Designing an antibody against an ABM domain-containing protein

How can an antibody grip a surface where acidic and basic side chains sit close together, beside exposed backbone and small nonpolar patches? That is the problem posed by this site on a bacterial ABM domain-containing protein.

The target sequence is: MTTLFVRHDVSDYAAWRKVYDEFRPVQKANGVTAEAVYQATDNPNDVTVTHEFATIEAAQAFGKLEELKAAMRKGGVLGTPTVWFTNKA

The starting antibody Fv is: VH: EVQLVESGAEVKKPGSSVKVSCKASGYNRTGPGIHWVRQAPGQGLEWMGGIHPFNGFDYYAQKFQGRVTITADESTSTAYMELSSLRSEDTAVYYCARESHTGSQHFDVWGQGTTVTVSS VL: QSALTQPASVSGSLGQSVTISCTGTSSDIFIWVRVSWYQQHPGKAPNLMIYESKTSSGVSNRFSGSKSGNTASLTISGLQAEDEADYYCSSYDISGAHVFGGGTKLTVL

Modelled complex:
């Protein structure tokens, strides 16, 4: 099991969350088996998202989707997102 | 100890293009963004754009959209910035900078700067 | 003109404290989300000093950052000759782009 982590600032969490929720069908179509959204305890606009996948290859392919880049811009993501991969220990 | 080493100084004519390289040494983290910031003589810092080497997503300041292309080669740990249709106003020092792995949107490692002079 | 306004210059005496301000010029500059501070000596690349009110690795605790509303502040205590440099704040604009302030020259008297 591979988890993709994405961390970025957003201009408005509620507006970002609406776009995030609209993107969920694309997540499912691209192999996301579970997801979660986290806000930093000292900054609600500092957002970390987790997406679980069966394989690292599926996670890597999802992380490269142009639709993901477009959704981040529509959602008001600021700067460049930070992306990393983990395996469940 | 991560270092960013940029290519050497360039002298260019108006209307031409310049391509500056930025090679990361000691780099052992996947995915930090590489950004380009320029500084004209006696002026402040100006963000041009960046790229995330893992997925190749590139980002541009609106001012440079259409004139700048930022690319990366993961196999050589090198990022590139190409600025086209050069004008005298593009005379500046061009820095590459690395975004922190934690995604705090700050630049924690900088190249030494590449001087680009545009004159006829 | 920068969307982040800094004073053009500030000065202070050895051992004293100075504060450099950074203010967004409109509500579409996102200092309340994130602000960082950079130091630049003549002929050198910028160096990260403060991010998220935290001191960067290897940076003296004489440097501190704070923010309130649409204004961020860099405070340097116990001024030393080596602190004489240009200082830039950084944040985001409405498009999600990085933006730098116009810079502040610190003179140590």
């Amino acid at each position: 099991m591979t988890t993709l982590f994405v961390r970025h600032d957003v201009s408005d969490y509620a507006a970002w969350r609406k776009v995030y929720d609209e993107f969920r069908p694309v997540q499912k179509a691209n192999g996301v088996t579970a997801e979660a959204v986290y806000q930093a305890t000292d900054n609600p606009n500092d957002v970390t998202v987790t997406h679980e996948f069966a394989t690292i290859e599926a996670a890597q392919a999802f992380g490269k989707l142009e639709e993901l880049k477009a959704a981040m811009r529509k959602g008001g993501v600021l700067g460049t997102p930070t992306v990393w991969f983990t395996n469940k220990a | 100890e991560v270092q960013l080493v940029e290519s050497g100084a360039e002298v260019k004519k108006p209307g031409s293009s310049v391509k500056v390289s930025c090679k990361a040494s000691g780099y052992n983290r996947t995915g930090p963004g590489i950004h380009w910031v320029r500084q004209a003589p006696g002026q402040g810092l100006e963000w041009m754009g960046g790229i995330h080497p893992f997925n190749g997503f590139d980002y541009y300041a609106q001012k440079f959209q259409g004139r700048v292309t930022i690319t990366a080669d993961e196999s050589t740990s090198t990022a590139y910035m190409e600025l086209s249709s050069l004008r005298s106003e593009d005379t500046a020092v061009y820095y590459c900078a690395r975004e922190s792995h934690t995604g705090s949107q700050h630049f924690d490692v900088w190249g030494q700067g590449t001087t680009v002079t545009v004159s006829s | 003109q920068s969307a982040l306004t800094q004073p053009a210059s500030v000065s202070g005496s050895l051992g004293q404290s100075v504060t450099i301000s950074c203010t967004g010029t409109s509500s579409d500059i996102f200092i309340w989300v994130r602000v960082s501070w950079y130091q630049q000596h003549p002929g050198k690349a910028p160096n990260l000093m403060i991010y998220e009110s935290k001191t960067s690795s290897g940076v003296s605790n004489r440097f501190s950052g704070s923010k309130s509303g649409n204004t961020a502040s860099l405070t340097i205590s116990g001024l030393q000759a080596e602190d004489e440099a240009d200082y830039y704040c950084s944040s985001y604009d409405i498009s999600g782009a990085h933006v730098f302030g116009g810079g502040t020259k610190l003179t140590v008297l």

HC and LC mark the binder's heavy and light chains, each numbered sequentially. All structures and binding effects here are computed predictions, not experimental findings.

In the first trial, LC E52F replaces a glutamate near the target's like-charged D46. Does predicted binding get worse or better? Much worse, most likely. The variant cannot be placed reliably on the target, so no contacts explain the loss. The starting design remains the current lead.

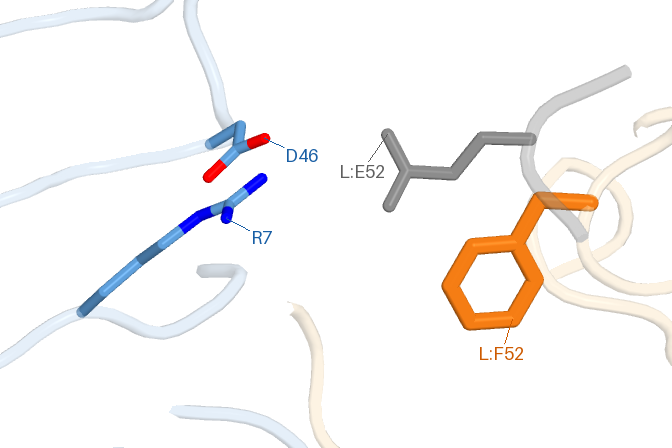
LC E52F near target R7 and D46, with the old side chain gray, the new one orange and target residues blue. Dashes in these pictures mark polar contacts in a single prediction; only those that persist from model to model count as bonds in the text.

HC S100 grazes target T82, while LC V33 rests against target D9 and hydrogen-bonds through its backbone to N43. Is HC S100R with LC V33Y predicted to be the better binder? No, predicted far worse, with no dependable pose. Either larger side chain could be responsible.

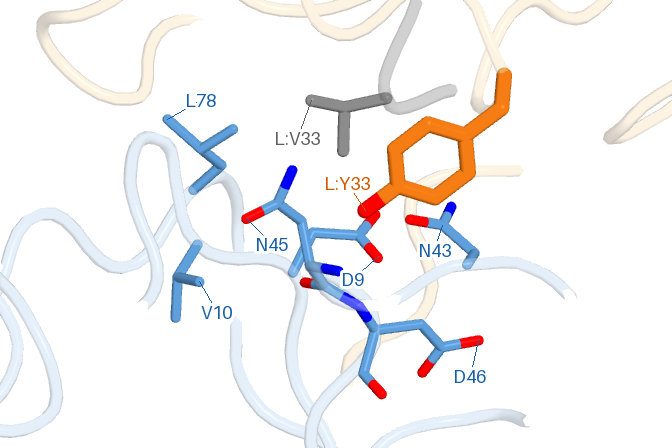
LC V33Y, overlaid on the earlier pose, near target D9, N43 and L78.

HC G103 makes a backbone hydrogen bond to target T82. Is HC G103E an improvement over the current lead? No, it is a predicted step backward. The bond disappears and the glutamate only brushes target R7, suggesting that glycine allows a useful backbone shape.

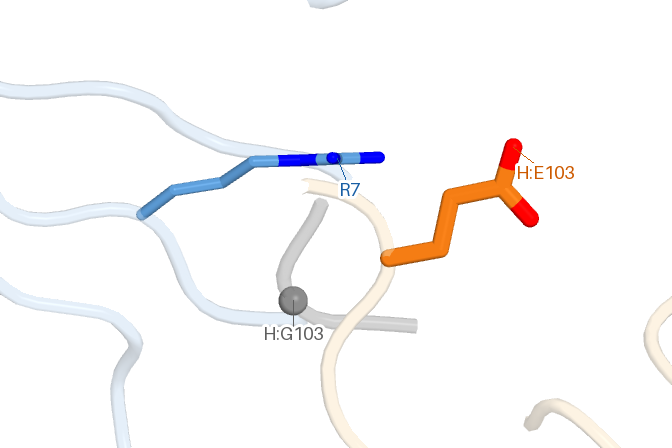
HC G103E near target R7, with the old binder overlaid on the new pose.

LC G96 bonds backbone to backbone with target G79. What does LC G96R do to complex formation? It is predicted to be disfavoured. Arginine reaches target L78 and the backbone of R73, but the G79 bond goes, as does LC H98's contact there. The new contacts seem a poor trade.

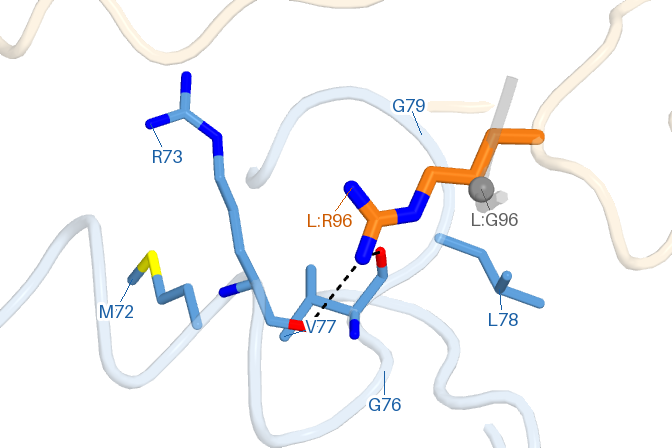
LC G96R near target R73, L78 and G79.

LC Y92 hydrogen-bonds to target D9 and lies against D9, L78 and G79. Would you call LC Y92D better, worse or a tie? Far worse, by prediction. No trustworthy pose emerges, but losing the ring and bringing an acid toward target D9 are plausible causes.

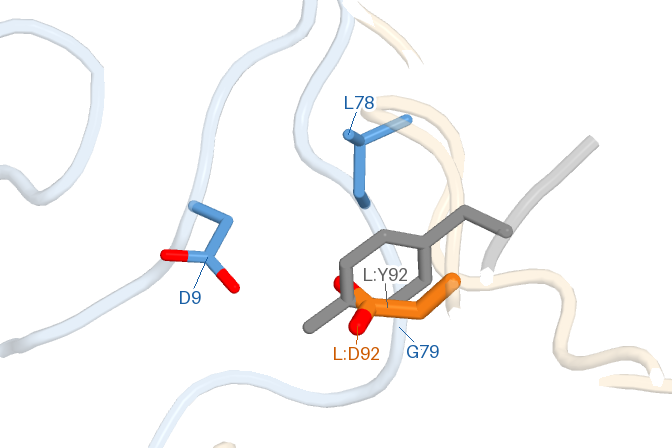
LC Y92D, overlaid on the earlier pose, near target D9, L78 and G79.

HC S104 only skims target R7. Could you say whether HC S104R is favourable for binding? No, it is predicted to be unfavourable. Arginine forms a salt bridge with target D46 but presses against the positive R7, and HC N55 loses its hold on target G63 and K64. Repulsion and those losses may outweigh the bridge.

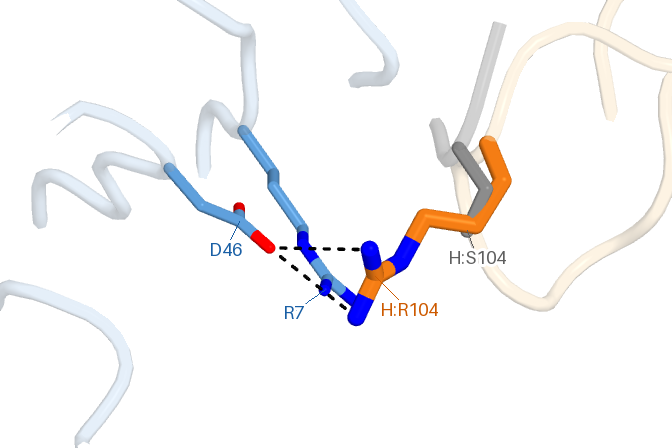
HC S104R near target R7 and D46.

LC Y92M replaces the tyrosine that meets target D9, L78 and G79. Does modelled binding get worse or better? Worse, most likely. Methionine keeps only the L78 contact. Both replacements tried here suggest that tyrosine's combination of ring and hydroxyl matters.

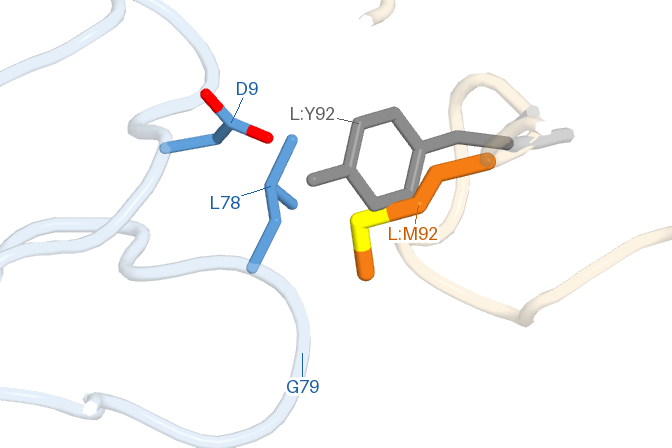
LC Y92M near target D9, L78 and G79, with the old binder overlaid on the new pose.

HC Y59 leans on target T80 and P81, and HC S104 grazes target R7. Is HC Y59K with HC S104M predicted to be the better binder? Yes, predicted far better, and both edits enter the current lead. Lysine hydrogen-bonds to the backbone of target V77 and touches G79, while methionine lies along target R7, H8 and D9, perhaps suiting this spot because it adds contact without arginine's charge. HC G31 also gains a backbone bond with target V83, although HC H52 and N55 lose hydrogen bonds. Neither edit can be credited alone.

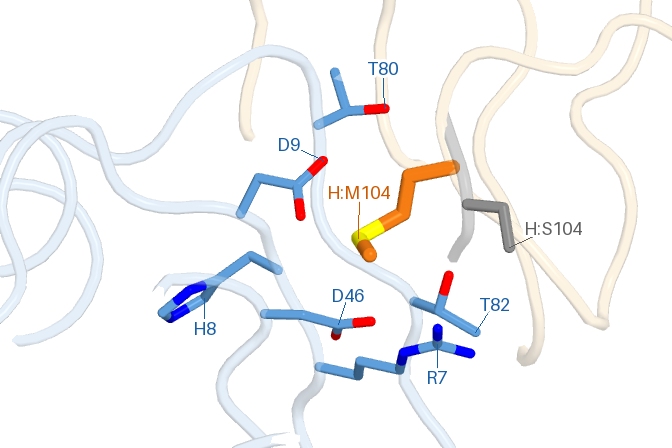
HC S104M near target R7, H8 and D9.

HC G56 scarcely reaches target K69. Is HC G56D an improvement over the current lead? No, it is a large predicted step backward. Aspartate pairs with target K64 but approaches the acidic E66, and HC H35 loses its hydrogen bond to target T80. Replacing glycine may distort the loop's fit.

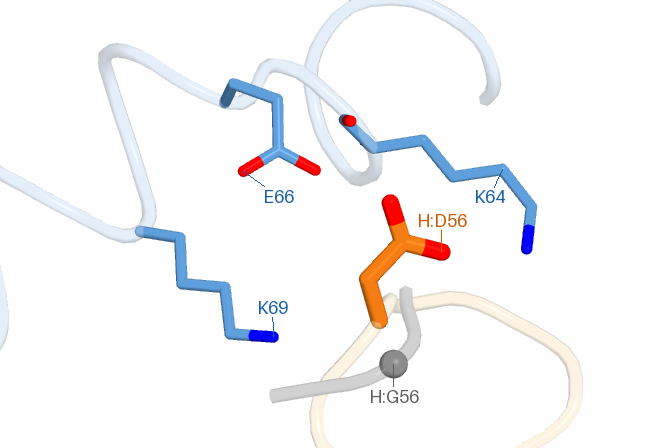
HC G56D near target K64, E66 and K69.

HC H52 sits against target P81 and V83. What does HC H52L do to complex formation? It is predicted to be favoured, and the edit joins the current lead. Leucine keeps both contacts and probably suits these nonpolar neighbours better. HC N55 regains its bond to target G63, while HC M104 loses touch with target D9.

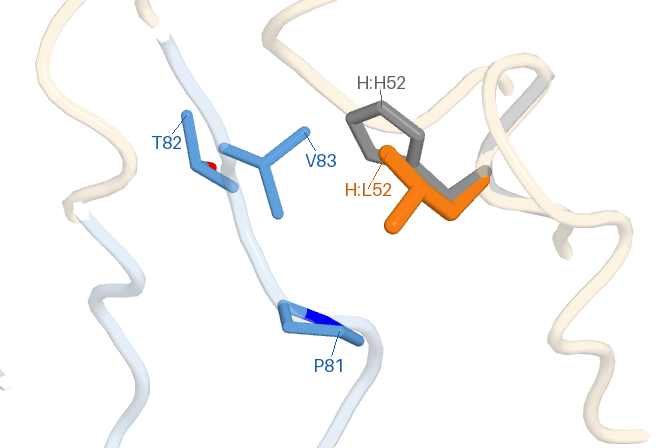
HC H52L near target P81, T82 and V83.

HC I51 brushes target T80, and HC E99 hydrogen-bonds to it. Is HC I51S with HC E99L better, worse or a tie? Far worse, as computed. Serine makes no consistent contact, and leucine only grazes T80. The lost hydrogen bond is a plausible cause, but the serine may also weaken the antibody's internal packing.

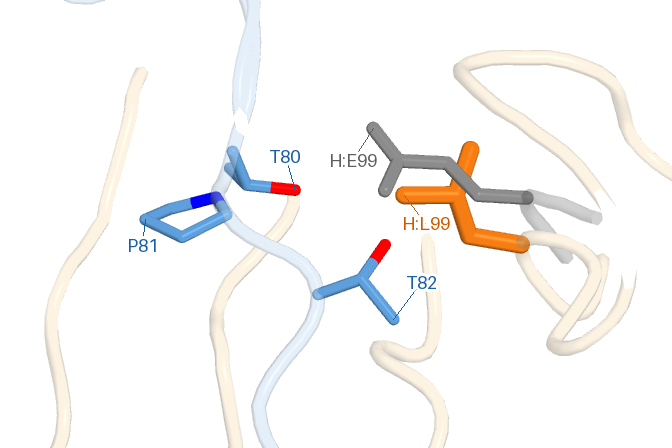
HC E99L near target T80, P81 and T82.

HC N55 hydrogen-bonds to the backbone of target G63, touches K64 and K69, and bonds to K69 through its own backbone. HC H101 skims target T82. Is HC N55L with HC H101Q a favourable change? No, it is predicted to be strongly unfavourable. Leucine meets target G63 and V83 without those bonds, glutamine still only skims T82, and HC F54 loses contact with target K64 and V83. This trial alone cannot divide the blame.

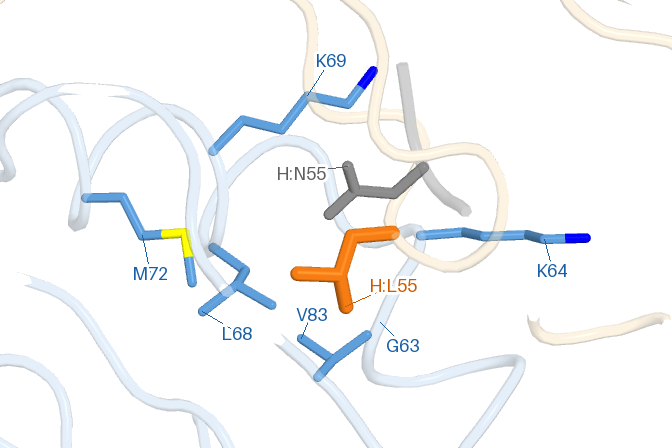
HC N55L near target G63, K64, K69 and V83.

Now take HC N55L alone, replacing the same asparagine beside target G63, K64 and K69. Does predicted binding get worse or better? Much worse, most likely, so this edit suffices for a large loss. Leucine touches target G63, M72 and V83, but that packing apparently cannot replace the hydrogen bonds.

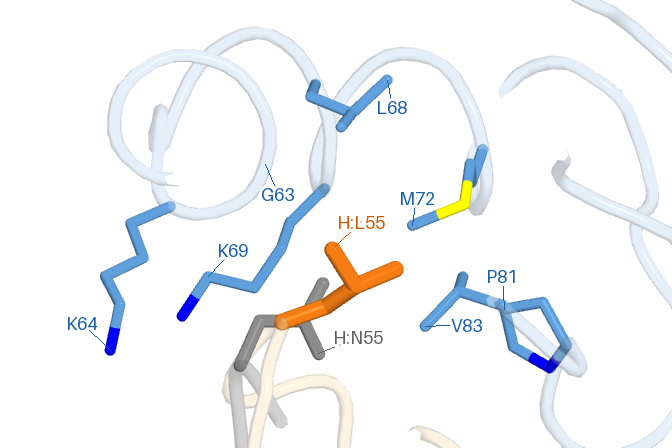
HC N55L near target G63, K69, M72 and V83.

HC F54 spreads across target Q60, G63, K64, V83 and F85. Is HC F54L predicted to be the better binder? No, predicted worse. Leucine retains all but Q60, while neighbouring HC N55 loses its bond to target G63 and its packing against K69. The ring may help position the loop.

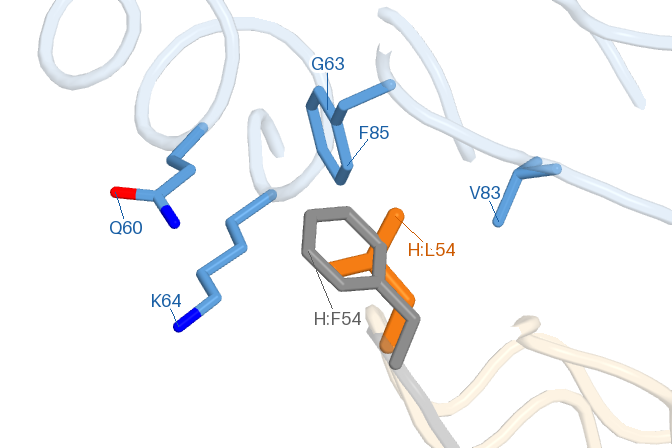
HC F54L near target Q60, G63, K64, V83 and F85.

HC F54A puts a methyl group where that ring meets the same target patch. Is it an improvement over the current lead? No, it is a predicted step backward. Alanine only brushes target K64 and V83, again suggesting that the patch needs a broad side chain.

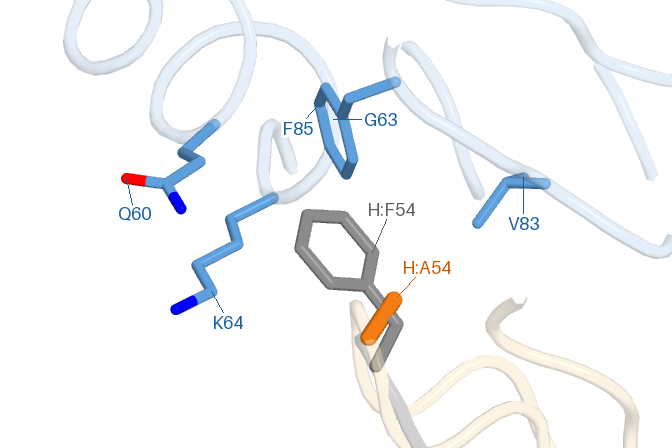
HC F54A near target Q60, G63, K64, V83 and F85.

HC G56 grazes target K69, and LC A97 has no consistent target contact. What does HC G56D with LC A97P do to complex formation? It is predicted to be strongly disfavoured. Contacts at both positions are essentially unchanged and do not explain this. The earlier result for HC G56D makes aspartate a suspect, without clearing proline.

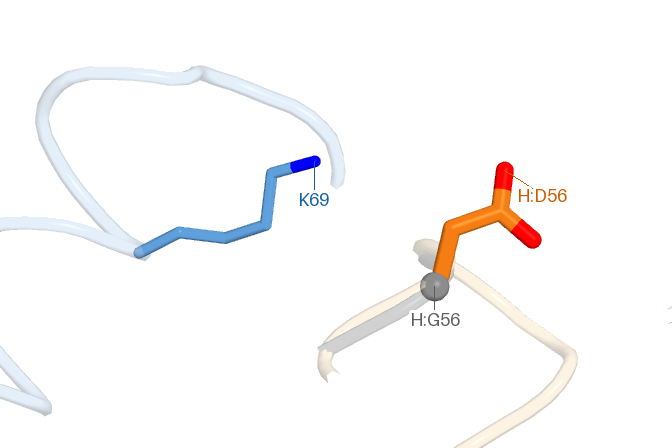
HC G56D near target K69.

The best design overall carries HC H52L, Y59K and S104M. It is predicted to bind far better than the start, with a confidently modelled interface.

Its sequence is: VH: EVQLVESGAEVKKPGSSVKVSCKASGYNRTGPGIHWVRQAPGQGLEWMGGILPFNGFDKYAQKFQGRVTITADESTSTAYMELSSLRSEDTAVYYCARESHTGMQHFDVWGQGTTVTVSS VL: QSALTQPASVSGSLGQSVTISCTGTSSDIFIWVRVSWYQQHPGKAPNLMIYESKTSSGVSNRFSGSKSGNTASLTISGLQAEDEADYYCSSYDISGAHVFGGGTKLTVL

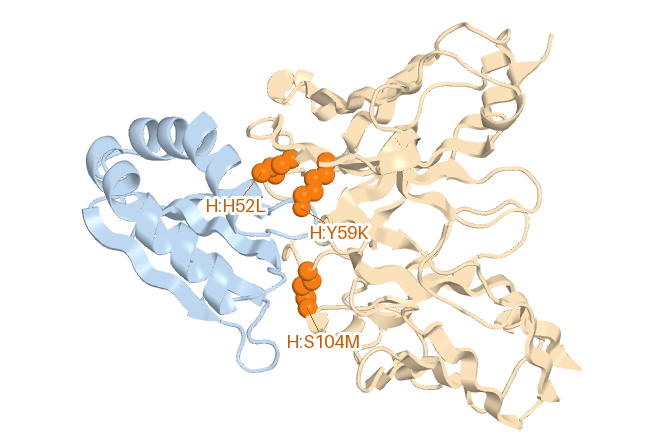
The final complex, with the target pale blue, the binder pale orange and side chains that differ from the start as orange spheres.

So what does this target want? The predictions favour nonpolar cover over target P81, V83 and F85, supplied by leucine at HC 52 and an aromatic ring at HC 54. They also favour lysine at HC 59, reaching the backbone of target V77 and G79, together with uncharged methionine at HC 104 against target R7, though these are supported only as a pair.

Around that packing, they favour keeping the hydrogen bonders: HC N55 for target G63 and K69, HC H35 and probably E99 for target T80, and LC Y92 for target D9. Glycine is preferred to the charged replacements tried at HC 56, HC 103 and LC 96, and glutamate to phenylalanine at LC 52. The predictions argue against trading hydrogen bonds for nonpolar bulk, and against adding a salt bridge where the new charge also lands beside a like one.